The target was mitochondrial succinate dehydrogenase assembly factor 2 from Dictyostelium discoideum.

Target sequence: MFKSIKQIKSSIGFITTNTTRRNFCSNKIGGFTIKNVEDESKIKINNEISEIEKLRKKLLYQSKERGMLENDLLLGSFATLNIHKLTESQLRDYNLLLQQPDPDIFNWILKKAEVPEEFETEVLKLVQHHCKNDPLGYTRK

Starting nanobody, numbered sequentially along the chain: QVQLVETGGGLVQPGGSLRLSCTASGFSIDEYFMNWVRQAPGKGLEWLSGILDLFDKSYYADSVKGRFTISRDNAKNTLYLQMNSLQPDDTAVYFCAKPENLLRAILSFGLEYDYWGQGTQVTVSS

Co-folded model of the target and the binder:
Amino acid sequence: MFKSIKQIKSSIGFITTNTTRRNFCSNKIGGFTIKNVEDESKIKINNEISEIEKLRKKLLYQSKERGMLENDLLLGSFATLNIHKLTESQLRDYNLLLQQPDPDIFNWILKKAEVPEEFETEVLKLVQHHCKNDPLGYTRK
Amino acid sequence: QVQLVETGGGLVQPGGSLRLSCTASGFSIDEYFMNWVRQAPGKGLEWLSGILDLFDKSYYADSVKGRFTISRDNAKNTLYLQMNSLQPDDTAVYFCAKPENLLRAILSFGLEYDYWGQGTQVTVSS
Repeated sequence: MFKSIKQIKSSIGFITTNTTRRNFCSNKIGGFTIKNVEDESKIKINNEISEIEKLRKKLLYQSKERGMLENDLLLGSFATLNIHKLTESQLRDYNLLLQQPDPDIFNWILKKAEVPEEFETEVLKLVQHHCKNDPLGYTRK
Repeated sequence: QVQLVETGGGLVQPGGSLRLSCTASGFSIDEYFMNWVRQAPGKGLEWLSGILDLFDKSYYADSVKGRFTISRDNAKNTLYLQMNSLQPDDTAVYFCAKPENLLRAILSFGLEYDYWGQGTQVTVSS
């Protein structure tokens, strides 16, 4: 006996239809303005979260796709392990760092050249620490 | 004890194909930057390819890009090198290798590894 994708989708569709009828009963005239203000605040917060999560995904991809093997490995491993932990401020600083030429980034993250003041950020220090302290646990015996 | 064992070498005609295997024991290949390196007669070591499972990316030297494919089977703890369009210049002993330190592997361009297999001979000849 065979099953089809149509049969599965039909089952899900019945559940979705029943939930829409109940929304209008929860609002009273006196409470309407307060609910609208709360809904707008939640929408703004969700939009900000969405933009931050877009930035995380972009920076993770850019960290792994440098075109320079050394930076792919060092930045890619840093981002894969740490991008979810970075604050919005750290993500913005990291974004500016990743816009620089790969040879400069390589020299800065390995402390082979003096870092320009504008890139001496908290996230750069995290990347430098990552590179120095066995980025993937390889120095463990 | 860490061990790497290469197999699959042999004699092949120009234009032919060959698949090398490297079975690892004592560690999991998905935790490290795993590499293929070769040494042609009378020449030094040449890094060919590496694979890092952490973000599922493979890397190739220009000399083999498009002809060779690195892959892995984590269930068998085995690294592979599929070699196509083989030419006499590909004649060499082929090694799989594991670095102890990612930075050292990067700075040495695949010449400083802690663990090597015994190698497998590939000969491309008419």

Every structure and effect reported here came from computational prediction, not measurement.

The first variant, E100I/L107V, altered two CDR3 residues: Glu100, which grazed target Tyr138 and Thr139, and Leu107, which grazed target Phe106 and Lys112. In the predictions, the pair appeared roughly neutral, so the starting design remained the template, the best design so far. Ile100 rested against target Arg140, while Val107 made no lasting contact, suggesting that neither original side chain contributed much.

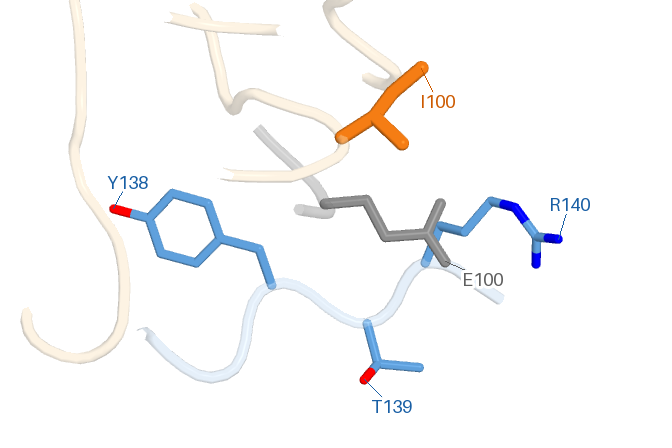
E100I beside target Tyr138, Thr139 and Arg140, with the old side chain gray, the new one orange and target residues blue. In every panel, a dashed line is a polar contact in that particular model; only those that persist from model to model count as bonds in the text.

E31G/N101S replaced Glu31 in CDR1, which brushed target Leu136 and Tyr138, and Asn101 in CDR3, which brushed target Tyr138 and Thr139. Predicted affinity was about maintained, and the template was kept. Gly31 lightly touched target Phe2 and Leu136, and Ser101 target Asp134 and Tyr138, so marginal contacts were probably exchanged for equally marginal ones.

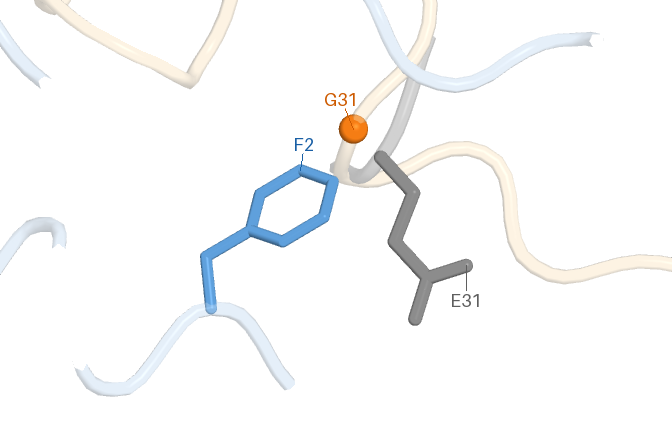
E31G beside target Phe2.

In CDR2, L54V/F55Q replaced Leu54, which lay against target Ser77 and Thr80, and Phe55, which covered target Lys64, Leu73 and Gly76. Relative to the template, this made the nanobody a far poorer predicted binder, and the variant was dropped. It could not be placed reliably on the target. Shortening one side chain and making its neighbor polar plausibly removed nonpolar cover from this helical surface.

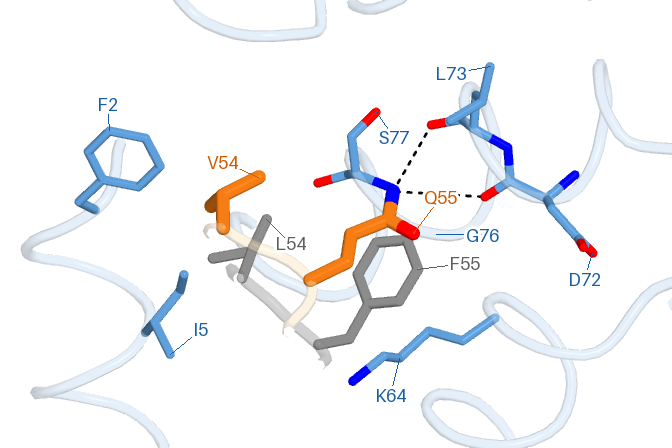
L54V/F55Q with target Lys64, Leu73, Gly76 and Ser77.

N101S/D114E again replaced Asn101, at the fringe of target Tyr138 and Thr139, together with CDR3 Asp114, which had no stable partner on the target. The modelled interaction gained strength, and this variant became the template. In a shifted pose, Ser101 met target Asp134 and binder Ile106 reached target Phe106, while binder Tyr32 and Phe33 released target Tyr138. Glu114 stayed clear of the target. Because N101S had brought no gain alongside E31G, the contacts did not establish which replacement helped.

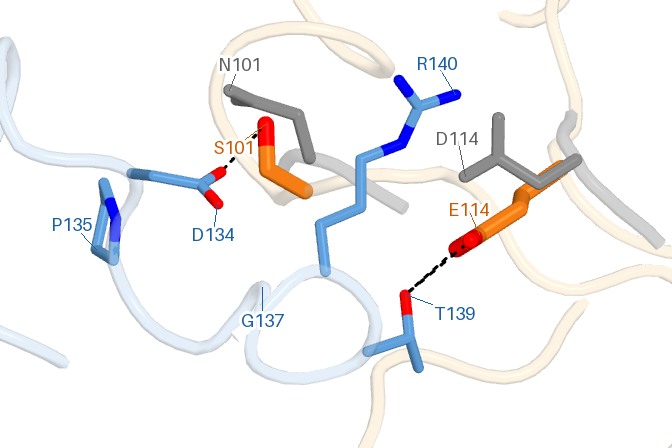
N101S/D114E near target Asp134, Pro135 and Thr139, with the old binder laid onto the new pose.

E100H/S101Y put rings in place of Glu100, which now skimmed target Gly137, and Ser101, which sat against target Asp134. The predicted effect was a looser hold, and the template stood. Tyr101 contacted target Asp134 and Tyr138, and His100 grazed the latter, but the pose moved and binder Ile106 left target Leu73. Bulk at the rim may have disturbed more valuable packing nearby.

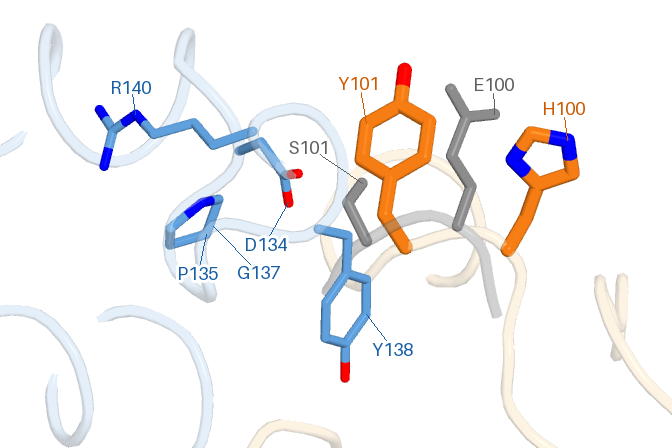
E100H/S101Y with target Asp134, Gly137 and Tyr138.

Y59P/F109I replaced Tyr59 in CDR2, which lay across target Leu69, Asp72 and Leu73 and hydrogen-bonded to Asp72, and Phe109 in CDR3, which lacked a persistent contact. All told, the variant was predicted to bind far more weakly and was set aside. No dependable pose emerged. Proline lacks tyrosine's aromatic ring and hydroxyl and constrains the backbone, a likely cause, although F109I could have contributed.

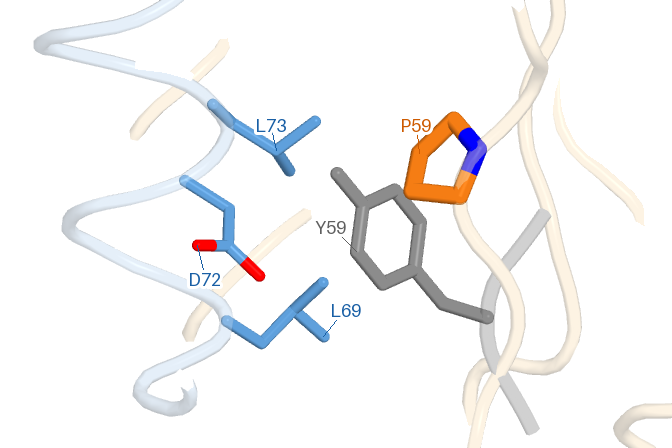
Y59P with target Leu69, Asp72 and Leu73.

K57Y/F109W changed the noncontacting Phe109 along with CDR2 Lys57, which formed salt bridges with target Glu65 and Asp72 and a hydrogen bond to the backbone of target Lys64. By computation, the pair appeared to compromise binding severely, and it was not retained. The binder's placement became uncertain. Tyrosine cannot offer the two carboxylates a positive charge, which may explain the loss, though F109W was not tested separately.

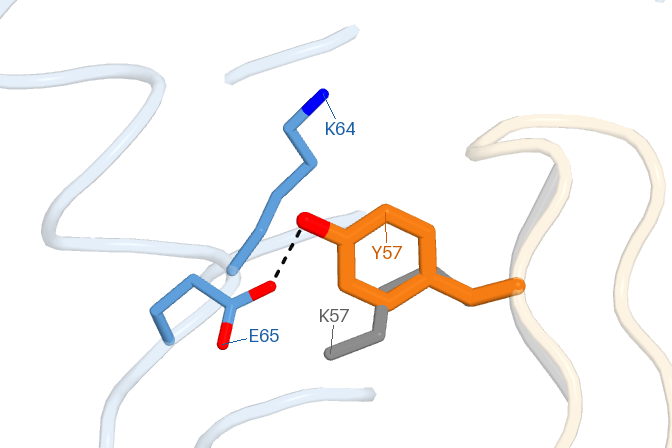
K57Y near target Lys64 and Glu65, with the old binder laid onto the new pose.

L52F/F55E replaced CDR2 Leu52, which contacted target Leu136, and Phe55, then resting on target Lys64, Gly76 and Ser77. Predicted affinity decreased sharply against the template, which was kept. With no trustworthy pose, the cause was unclear: a carboxylate at position 55 may have been costly to bury, or the larger Phe52 may have crowded the interface.

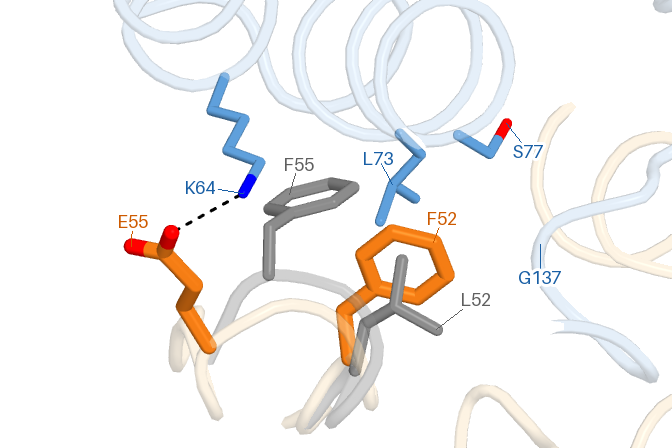
L52F/F55E near target Lys64, Leu73, Ser77 and Gly137, with the old binder laid onto the new pose.

S101T/L103M altered Ser101, the partner of target Asp134, and CDR3 Leu103, the partner of target Leu110. Relative to the template, this gave a poorer predicted binder, which was discarded. Thr101 added target Tyr138, and Met103 added target Cys131, Asp134 and Pro135. However, the pose shifted, and binder Leu52, Leu54 and Phe55 lost target Leu136, Leu81 and Ser77, respectively. The gains in CDR3 seemingly came at the expense of CDR2.

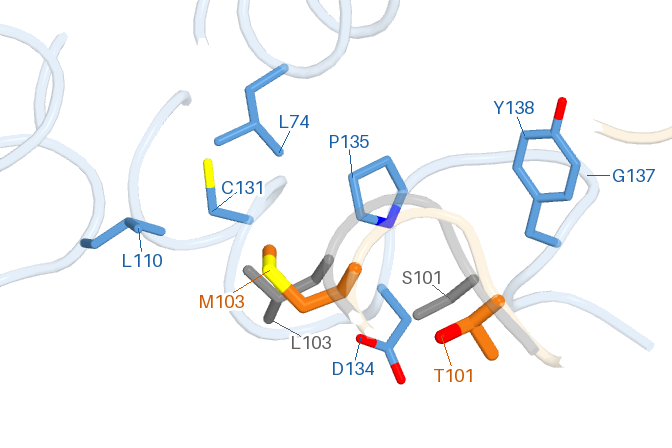
S101T/L103M with target Leu110, Cys131, Asp134 and Tyr138.

Y32H/F55I replaced CDR1 Tyr32, which only skimmed target Leu136, Tyr138 and Thr139, and Phe55, on target Lys64, Gly76 and Ser77. The modelled interaction gained greatly in strength, and both replacements entered the template. The binder resettled, with His32 against target Tyr138 and Ile55 against target Lys64, Leu73 and Gly76. Both smaller side chains may have allowed a closer fit, with isoleucine preserving nonpolar character, but their contributions could not be separated.

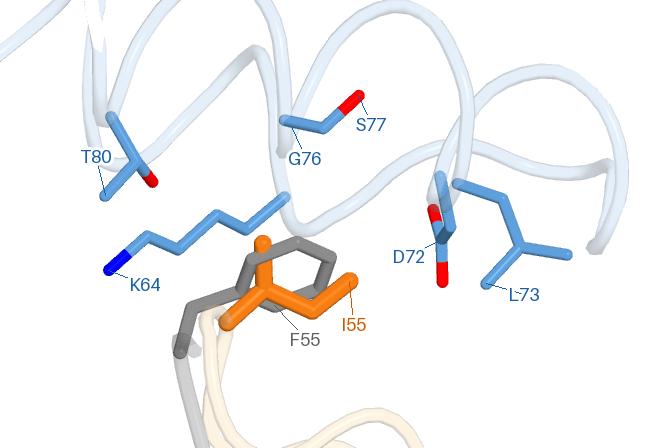
F55I with target Lys64, Leu73, Gly76 and Ser77.

E31G/I55L removed the Glu31 side chain from the edge of target Leu136 and Tyr138 and exchanged Ile55, on target Lys64, Leu73 and Gly76, for its isomer. The predicted hold was neither appreciably tighter nor looser, leaving the template unchanged. Leu55 kept the same partners and added a backbone hydrogen bond to target Lys64, while Gly31 still brushed target Leu136. Position 55 apparently accepted either aliphatic shape.

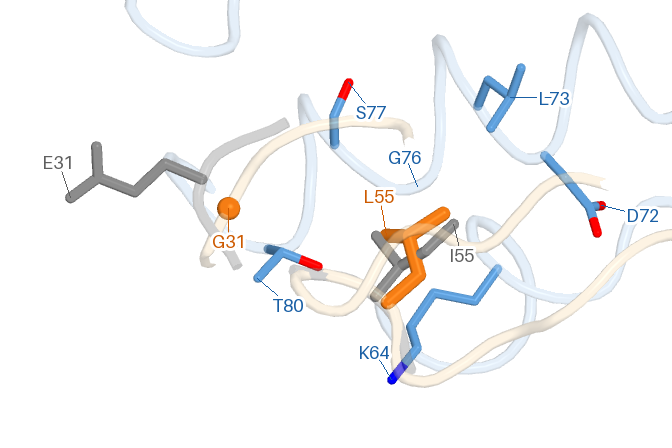
E31G/I55L with target Lys64, Leu73 and Gly76, the old binder being laid onto the new pose.

H32Y/L102I restored tyrosine in place of His32, which contacted target Tyr138, and replaced CDR3 Leu102, which contacted target Leu73. All told, the variant was expected to bind more weakly and was not carried forward. Tyr32 touched target Leu136 and Tyr138, and Ile102 reached target Leu73, Leu74, Pro135 and Leu136. This broader packing did not explain the decline, although binder Lys65 also approached target Lys6, a possible repulsion.

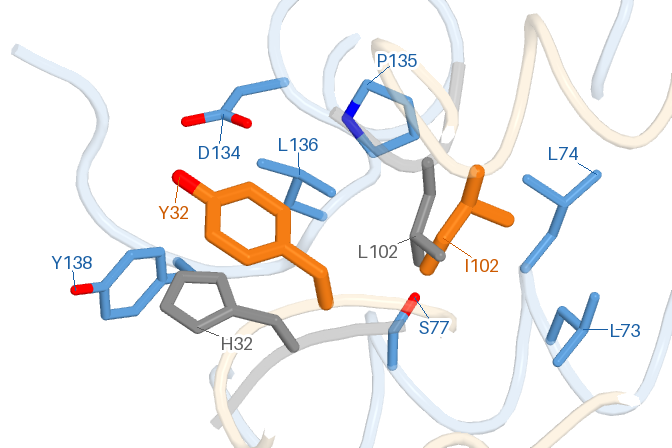
H32Y/L102I with target Leu73, Leu74, Leu136 and Tyr138.

Y59S/L103F shortened Tyr59, which spanned target Leu69, Asp72 and Leu73, and enlarged Leu103, beside target Leu110. In the predictions, the pair appeared to compromise binding, so the template stayed. Ser59 retained only target Leu69, losing the hydrogen bond to Asp72, while Phe103 extended to target Cys131 and Lys132 and binder Ile106 left target Leu73. Serine was probably too short to stand in for tyrosine, and the added bulk at 103 may also have hurt.

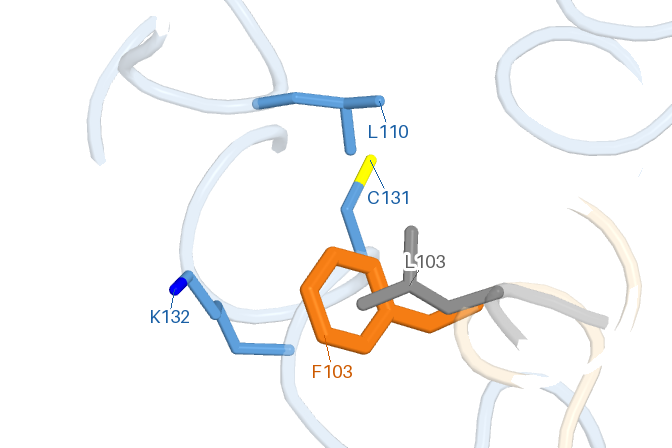
L103F with target Leu110, Cys131 and Lys132.

A105F/L111K replaced Ala105 and Leu111 in CDR3, neither of which consistently touched the target. Predicted affinity increased, and the variant became the template. Phe105 reached target Leu73, whereas Lys111 remained unengaged. The ring plausibly filled unused space over a hydrophobic side chain, although an indirect benefit from L111K could not be excluded.

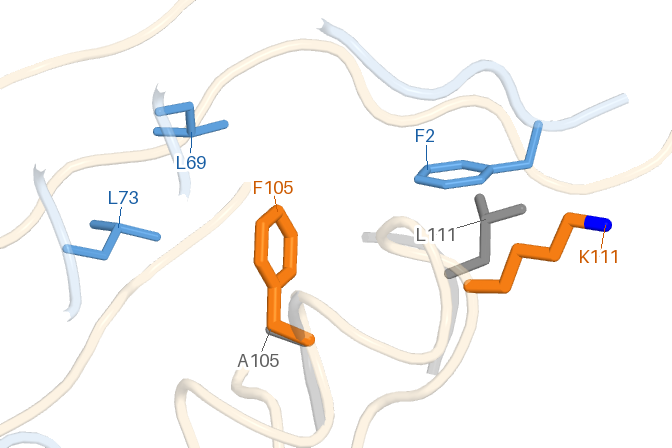
A105F/L111K with target Phe2, Leu69 and Leu73, the old binder being laid onto the new pose.

E31S/Y59K replaced Glu31, which grazed target Leu136, Tyr138 and Arg140, and Tyr59, which lay on target Leu69 and Asp72 and hydrogen-bonded to the latter. Relative to the template, the result was a poorer predicted binder, and it was dropped. In a shifted pose, Ser31 brushed target Leu136, and Lys59 formed a salt bridge with target Asp72 as binder Lys57 lost its own. The two lysines may have competed for one carboxylate.

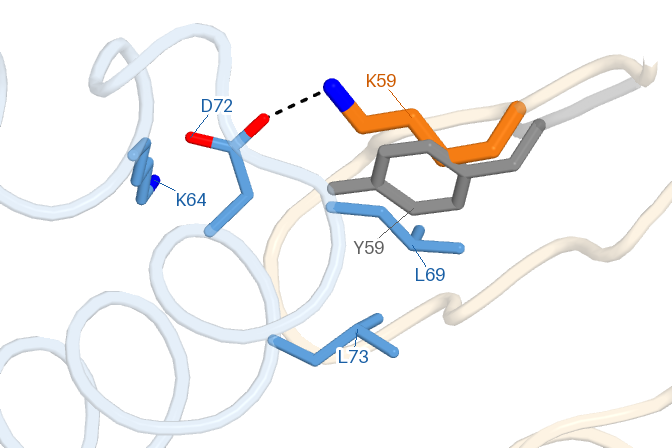
Y59K with target Lys64, Leu69, Asp72 and Leu73.

I55E/F109Y replaced Ile55, then against target Lys64 and Gly76, and the noncontacting Phe109. The modelled interaction lost much of its strength, and the template was retained. Glu55 kept both partners and made hydrogen bonds to target Lys64 and Ser77, and Tyr109 touched target Phe2, but binder Leu52 left target Leu73 and binder Tyr59 left target Asp72. The new bonds probably did not repay the burial of a charge. However, every Phe109 replacement had also accompanied a large loss, so a structural role for that residue remained possible.

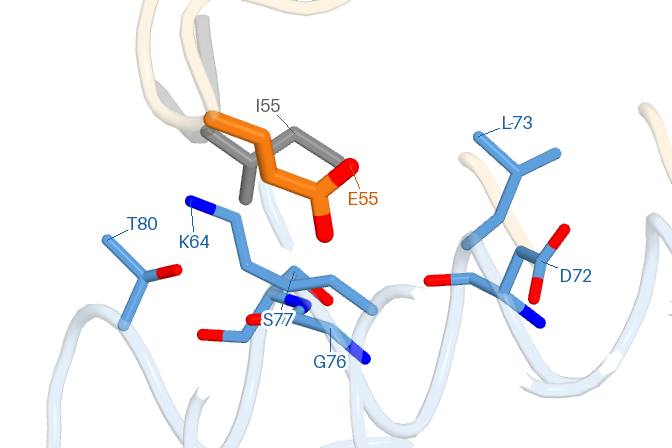
I55E with target Lys64, Asp72, Gly76 and Ser77.

The best design overall was the A105F/L111K variant, which carried Y32H/F55I/N101S/A105F/L111K/D114E relative to the start. It was predicted to bind far better than the starting nanobody, through a confidently modelled interface.

Final sequence: QVQLVETGGGLVQPGGSLRLSCTASGFSIDEHFMNWVRQAPGKGLEWLSGILDLIDKSYYADSVKGRFTISRDNAKNTLYLQMNSLQPDDTAVYFCAKPESLLRFILSFGKEYEYWGQGTQVTVSS

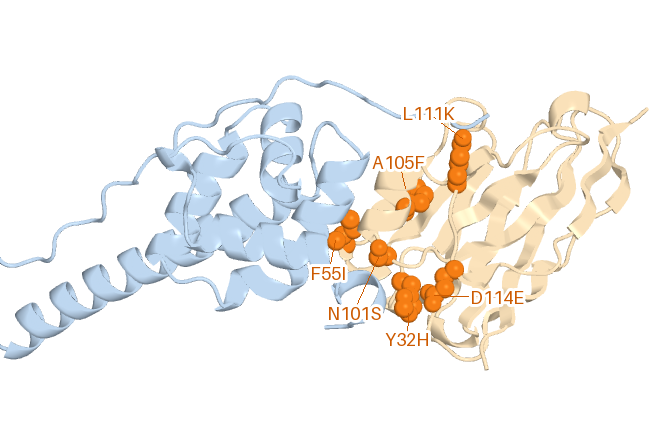
The final complex, with the target pale blue, the binder pale orange and side chains that differ from the start as orange spheres.

The predictions favored nonpolar cover over the target's helical surface from Leu69 to Leu81. Binder Phe33, Leu52, Leu102 and Phe105 converged on target Leu73, while framework Trp47 met target Leu69, Leu54 met target Ser77, Thr80 and Leu81, and Ile106 met target Glu70, Leu74 and Phe106. Isoleucine or leucine was favored at binder position 55, against target Lys64 and Gly76. The target's acidic Glu65 and Asp72 were best served by binder Lys57, with Tyr59 adding packing and a hydrogen bond to Asp72. Around this core, the preferred binder residues were of modest size: His32 on target Tyr138, Ser101 on target Asp134 and Leu103 on target Leu110.

The predictions disfavored variants with glutamine or glutamate at binder position 55, replacements of Lys57, Tyr59 or Phe109, or side chains extending beyond Ser101 and Leu103, although paired replacements left each individual assignment tentative. Additional contacts were no guarantee of better predicted binding, particularly when established packing or salt bridges were lost in exchange.